# Tuning a minibinder along a strand of an NAD(P)H-binding protein

The starting design is a 63-residue minibinder that lays its first strand alongside a strand of its target, an NAD(P)H-binding protein from Actinomycetes (possibly just one domain of it). Every structure and outcome here is computed, not measured.

Target sequence: MRVFLAGATGAIGRRLVPLLTANGHEVIGTTRSPDKGESLRRLGAEPVVMDGLDRGAVLQAVTGAEPDIVIQQQTALSGKLNMRRFDQSFAVTNELRIRGTQYLLEAAIAAGASRLLAQSYTGRPMVWF

Starting design: NLRDFEVIFLIKAKEKEIKEVSREFKEDLKDLLEVVSPEQVEKITFSYDPDEGVYILRVTLNV

This is the structural model for those sequences.
């Protein structure tokens, strides 16, 4: 299947890419950082630079990928919580979870995908597991 | 012209009690219904996958 993996360079996303490719899936993986494209290619994903809070960019990226399945793994947390910046990082991660999921859902439906996989989260970053 | 679309939410069973899982899935469903209408919801299932150790909220939409 063609899999659109939003947040492919995060802690969970980096582990998912090789698992998906090992099972015969084609992976289009997103990152916010233009300089992470080569690391995604080494993992086996086709890179797309995307701001998950830019609705138009999300719609363009997902429809251009023509995926069967969309997976949400976006976070603003870089794998460590900074207690002095906890409220800011947590607020951006919540926006990516709520608004980012809404944009991915809209885009997945418009692109003809069949499924959106979202991890449940309320008040806790799932990426710490 | 309408088709099925699945939205799937997952929670690892080892990390949360059933009461907390129930609360989080209720919030997920609330957030989903802010962007889809109730008429688009065909089916909602709550299940446990013992092989993967996850609770699953599956919402089937007619889109």
């Amino acid at each position: 299947m063609r899999v659109f993996l939003a947040g492919a360079t995060g802690a969970i996303g980096r582990r998912l890419v090789p698992l998906l490719t090992a099972n015969g899936h084609e992976v289009i993986g997103t990152t916010r950082s233009p300089d992470k494209g080569e690391s995604l290619r080494r993992l086996g994903a086709e890179p797309v630079v995307m701001d998950g809070l830019d609705r138009g960019a999300v719609l363009q990226a997902v429809t251009g990928a023509e995926p069967d399945i969309v997976i949400q793994q976006q976070t603003a947390l870089s794998g460590k919580l900074n207690m002095r910046r906890f409220d800011q990082s947590f607020a951006v991660t919540n926006e990516l979870r709520i608004r980012g999921t809404q944009y991915l859902l809209e885009a997945a439906i418009a692109a003809g995908a069949s499924r959106l996989l979202a991890q449940s989260y309320t008040g806790r970053p799932m990426v710490w597991f | 012209n309408l088709r099925d679309f699945e939205v799937i939410f997952l929670i690892k069973a080892k990390e949360k009690e059933i009461k907390e899982v129930s609360r989080e899935f209720k919030e997920d469903l609330k957030d989903l219904l802010e962007v889809v209408s109730p008429e688009q919801v065909e089916k909602i299932t709550f299940s446990y996958d013992p092989d993967e150790g996850v609770y699953i909220l599956r919402v089937t939409l007619n889109v």

Binder E6 and I8 form backbone hydrogen bonds along target S114, L116 and A118, and E6 also makes a salt bridge with target R115. Binder F5 sits between that strand and the target helix carrying L105, A108 and I109. Binder R3 reaches the end of this helix, while binder V35 rests against target Q102.

Each trial modifies the baseline, meaning the best design so far, which is initially the starting design.

## 1. F5Y

F5Y is expected to hurt badly. Binder F5 nestles among target L105, A108, I109 and L116, and with tyrosine there is no reliable binding pose. The likely cost is putting a hydroxyl into largely nonpolar surroundings.

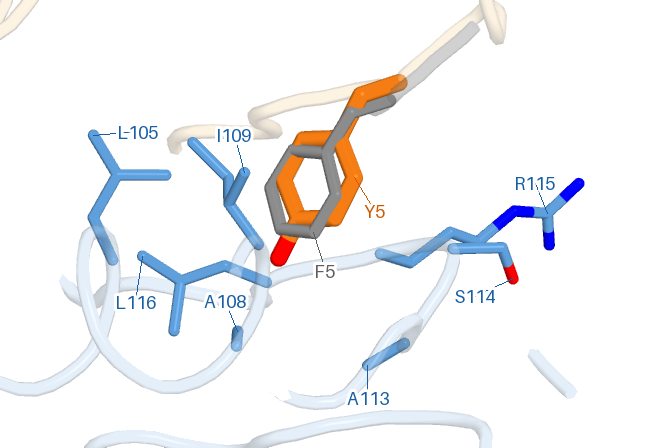
F5Y beside target L105, I109 and L116, with the old side chain gray, the new one orange and target residues blue. Here and below, any dashes link polar atoms that lie close in one sampled model; a bond that most other predictions lack is treated as absent in the text.

## 2. R3L/E15F

R3L/E15F is a far poorer predicted binder. Binder R3 hydrogen bonds to the backbone of target I109 and A113, which a leucine side chain cannot do, while the binder's loop residue E15 has no stable contact. That makes R3L the likelier culprit, but the changes are not separated and the variant's placement is uncertain.

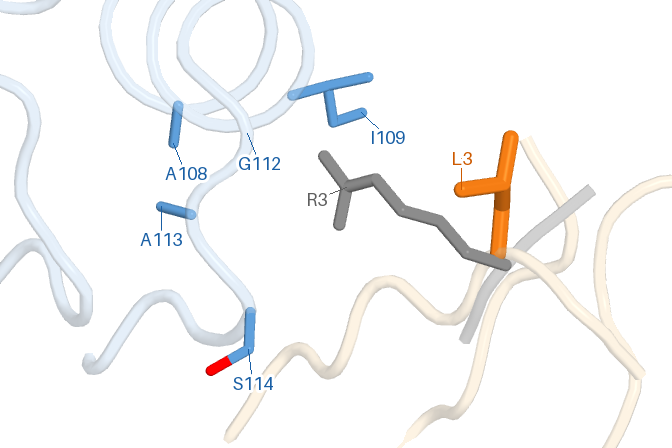
R3L laid onto the baseline pose, near target I109, G112 and A113.

## 3. E6L

E6L is expected to hurt severely. Leucine cannot replace the salt bridge from binder E6 to target R115, and the binder no longer docks convincingly. Its backbone could in principle still pair with the target strand, so the lost charge is the natural suspect.

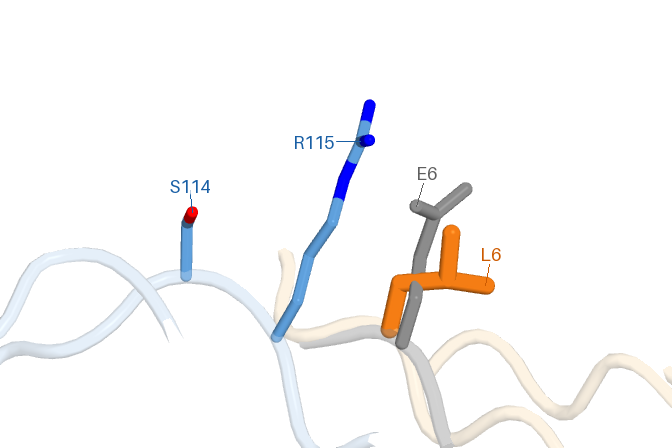
E6L beside target S114 and R115.

## 4. E6N/V7M

E6N/V7M makes a much poorer predicted binder. Asparagine is polar but neutral, so it too gives up the charge pairing with target R115. Methionine lengthens binder V7, which only grazes target L105 and L116. With no trustworthy pose, either change could contribute.

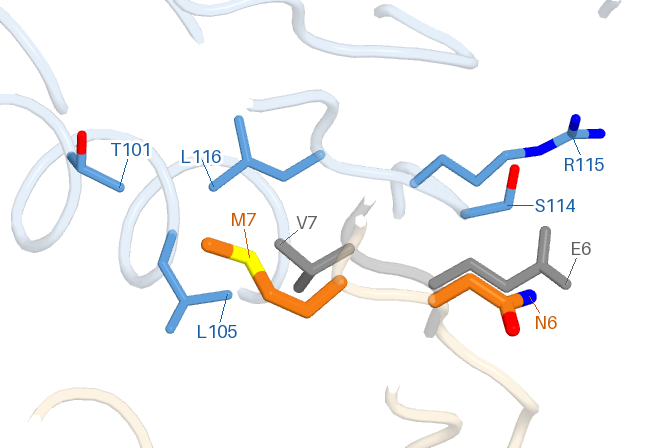
E6N/V7M with target L105, S114, R115 and L116.

## 5. I11G/E20I

I11G/E20I is expected to hurt a great deal. Neither binder residue holds a steady contact in the baseline, so contacts do not explain why the pose becomes uncertain. Glycine may loosen the first strand, or isoleucine may disturb the binder's helix.

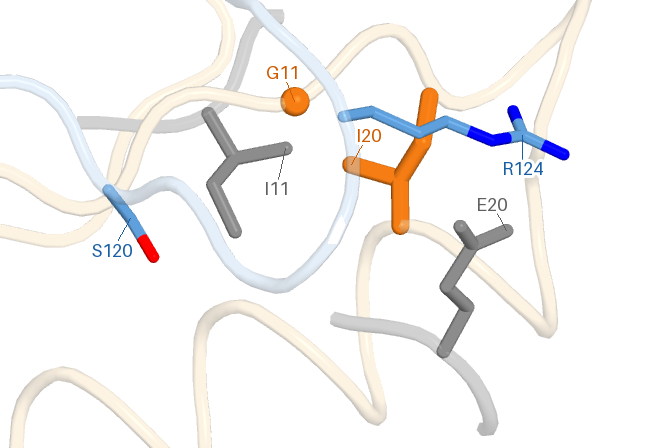
I11G/E20I overlaid on the baseline pose, with target S120 and R124.

## 6. I8W/I11Q

With I8W/I11Q, the design is a far poorer predicted binder. Binder I8 lies against target R115 and L117 within the paired strands, and the variant cannot be placed reliably. Tryptophan may be too bulky there, though both changes also remove a strand-favoring, beta-branched residue.

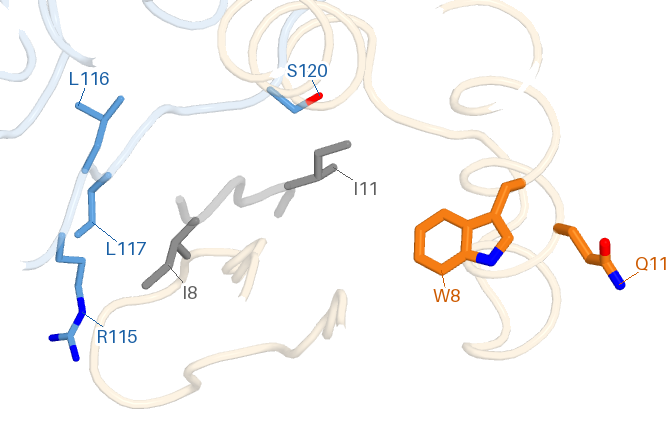
I8W/I11Q laid onto the baseline pose, with target R115, L117 and S120.

## 7. I11P

I11P alone is expected to hurt heavily. Binder I11 has no lasting target contact to lose, yet the variant has no dependable pose. Proline lacks a backbone NH and fits strands poorly, which suggests that this position supports the binder's own structure.

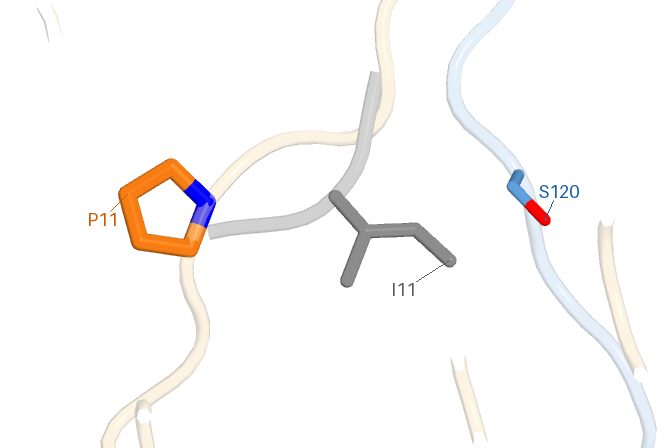
I11P superimposed on the baseline pose, with target S120.

## 8. R3E/I11Q

R3E/I11Q gives a much poorer predicted binder. The backbone carbonyls at a helix end, as around target I109, generally suit a positive hydrogen bond donor like binder R3 better than a glutamate. That could explain the lack of a clear pose, but I11Q may also contribute.

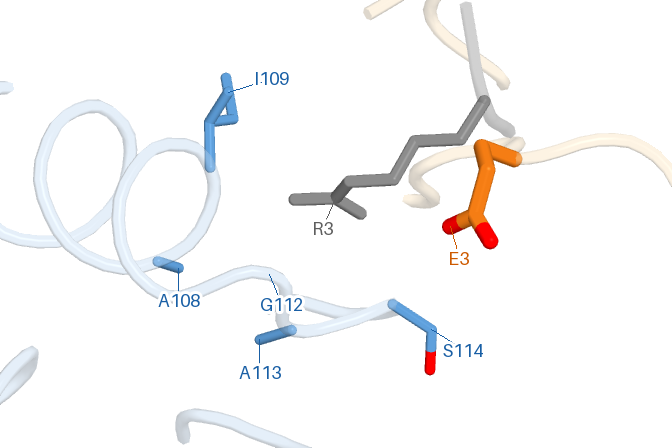
R3E near target I109, G112 and A113.

## 9. R3S/I8T

R3S/I8T is expected to hurt substantially. Binder S3 loses the arginine's contacts with target I109, G112 and A113. Binder T8 keeps the backbone bonds to target L116 and A118 but loses the packing against R115 and L117.

Binder D31 and V35 gain contacts on the target helix, evidently without making up the difference. Strand pairing seems to need side-chain support.

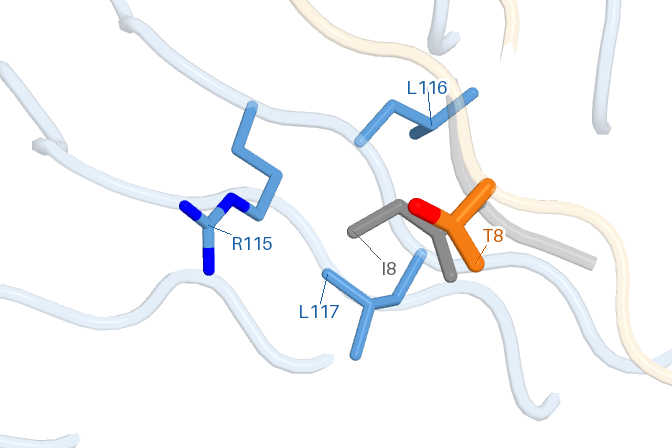
I8T beside target R115, L116 and L117.

## 10. F5Y/E6Y

F5Y/E6Y is a far poorer predicted binder. It adds a hydroxyl near target I109 and removes the charge that pairs with target R115, leaving no credible pose. F5Y is already damaging alone, and the second tyrosine does not rescue it.

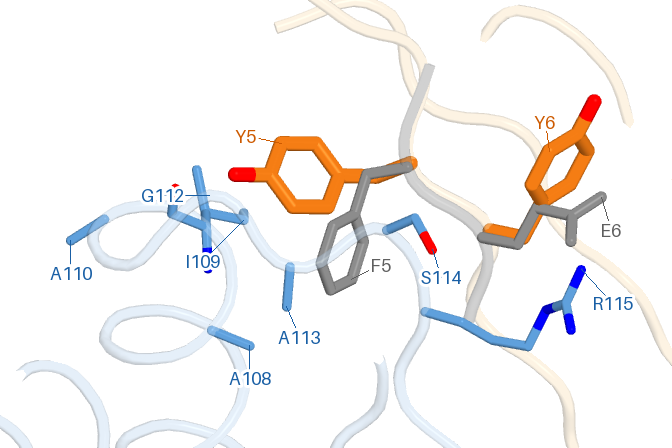
F5Y/E6Y overlaid on the baseline pose, near target I109, S114 and R115.

## 11. E6W/E24D

E6W/E24D is expected to hurt sharply. Tryptophan cannot form the salt bridge to target R115, and the binder's placement becomes doubtful. E24D is a conservative change at a helix position with no stable contact, so losing binder E6 is the more plausible cause.

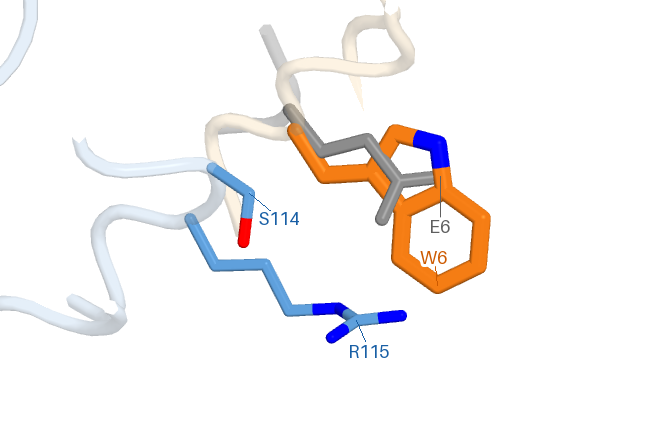
E6W beside target S114 and R115.

## 12. F5Q

F5Q yields a much poorer predicted binder. A polar amide replaces the ring that lies against target L105, I109 and L116, and no well-defined complex emerges. As with tyrosine, the patch appears to disfavor polar groups.

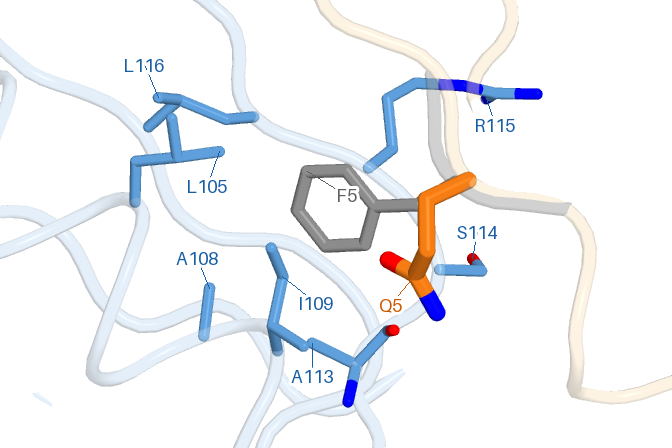
F5Q laid onto the baseline pose, among target L105, I109 and L116.

## 13. F9W

F9W is expected to help, and it becomes the baseline in place of the starting design. Both the old and new rings rest on target A118, so the contacts do not explain the gain. The larger indole may simply cover that small residue more fully.

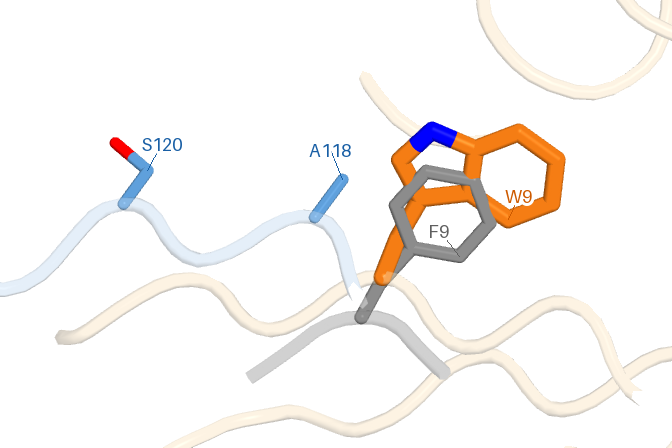
F9W with target A118 and S120.

## 14. R3H/V36I

Adding R3H/V36I to the F9W baseline makes a far poorer predicted binder. Binder H3 loses the hydrogen bonds to target I109 and A113 and the contact with G112, while binder I36 gains only a glancing touch on target L105. Histidine probably lacks the reach of arginine, although its effect is not isolated.

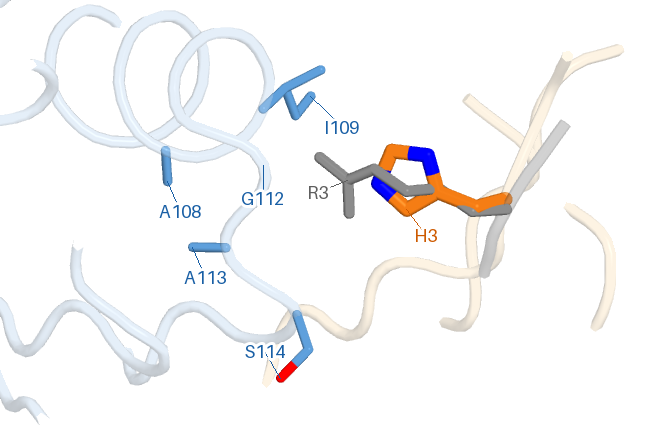
R3H near target I109, G112 and A113.

## 15. F5D

F5D is expected to hurt greatly compared with the F9W baseline. It swaps the ring beside target L105, I109 and L116 for a short, charged side chain, and no reliable pose remains. Stripping water from a carboxylate in this patch is probably very costly.

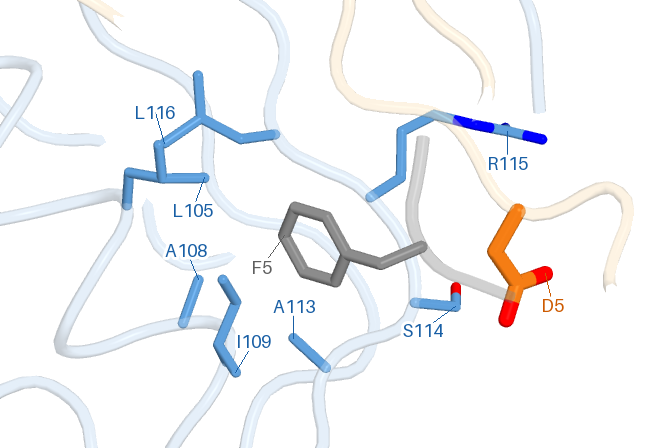
F5D superimposed on the baseline pose, among target L105, I109 and L116.

## 16. F5L/L32M

F5L/L32M is a better predicted binder, and both changes join F9W in the baseline. Binder L5 keeps contact with target S114 and R115 but gives up the rest of the phenylalanine's packing, while binder V7 now settles against target L116. Binder M32, like the leucine before it, only brushes target L105.

A smaller nonpolar residue at position 5 may let the strand seat more closely, but neither change can be credited alone.

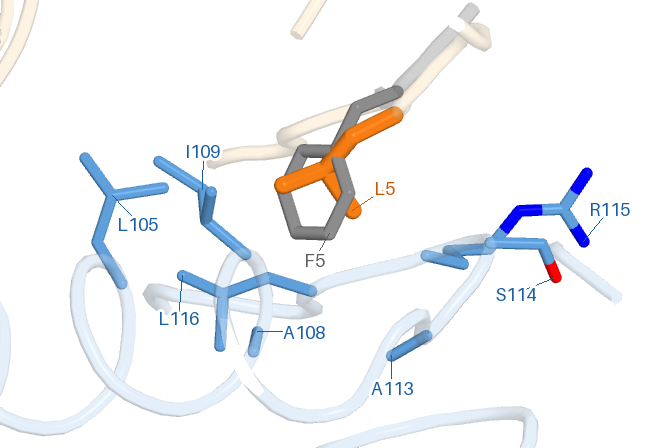
F5L with target L105, I109, S114, R115 and L116.

## 17. V35Y/E52K

V35Y/E52K is expected to hurt badly, so the baseline stands. By now binder V35 fits against target Q102, L105 and E106, whereas tyrosine keeps only Q102, and the pose shifts. Binder position 52 trades faint contacts with target Y121 and R124 for one with F129. The tyrosine may be too large, though the charge reversal could also matter.

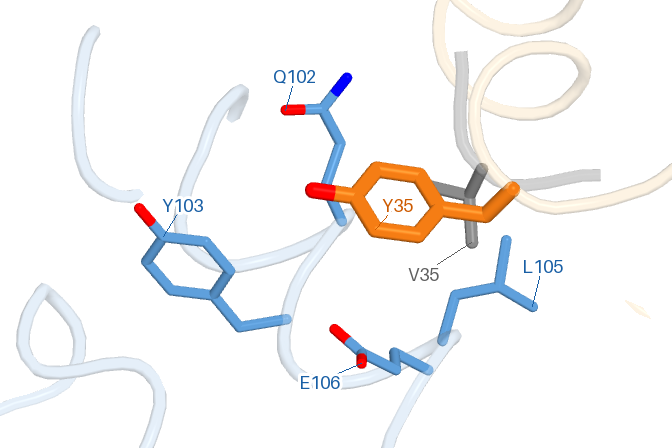
V35Y beside target Q102, L105 and E106.

## The final design and what this target wants

The best design is F5L/F9W/L32M, a far better predicted binder than the start, with a confidently modelled interface.

Final sequence: NLRDLEVIWLIKAKEKEIKEVSREFKEDLKDMLEVVSPEQVEKITFSYDPDEGVYILRVTLNV

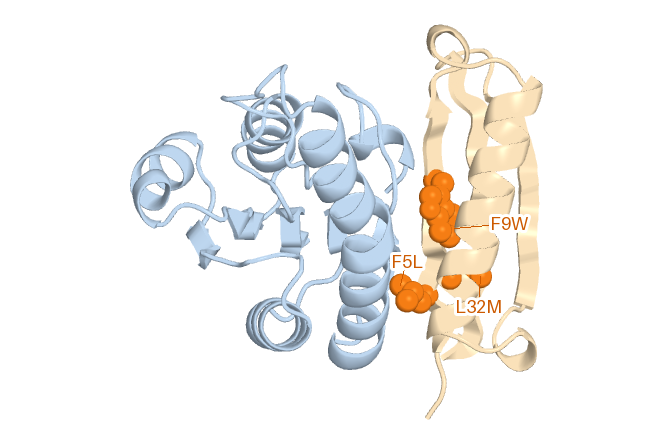
The final complex, with the target pale blue, the binder pale orange and the F5L/F9W/L32M side chains as orange spheres.

The predictions favor a binder strand paired with target S114 through Q119, held by the backbones of binder E6, I8 and L10. The binder's helix adds a second surface, where D28 forms a salt bridge with target R97, and D31 and E34 hydrogen bond to target Q102. Binder L10, K12 and V54 gather around target Y121.

Along the binder strand, the clearest predicted preferences are a nonpolar side chain at position 5, glutamate at 6 to meet target R115, and tryptophan at 9 over target A118. Evidence from combined changes also supports keeping arginine at 3 for the end of the target helix, isoleucine at 8 against target R115 and L117, and a compact valine at 35.

The predictions argue against polar or charged groups at binder position 5, losing the charge at 6, and probably bulky rings at 8 or 35. They also disfavor strand breakers at 11, even though that residue makes no steady contact with the target.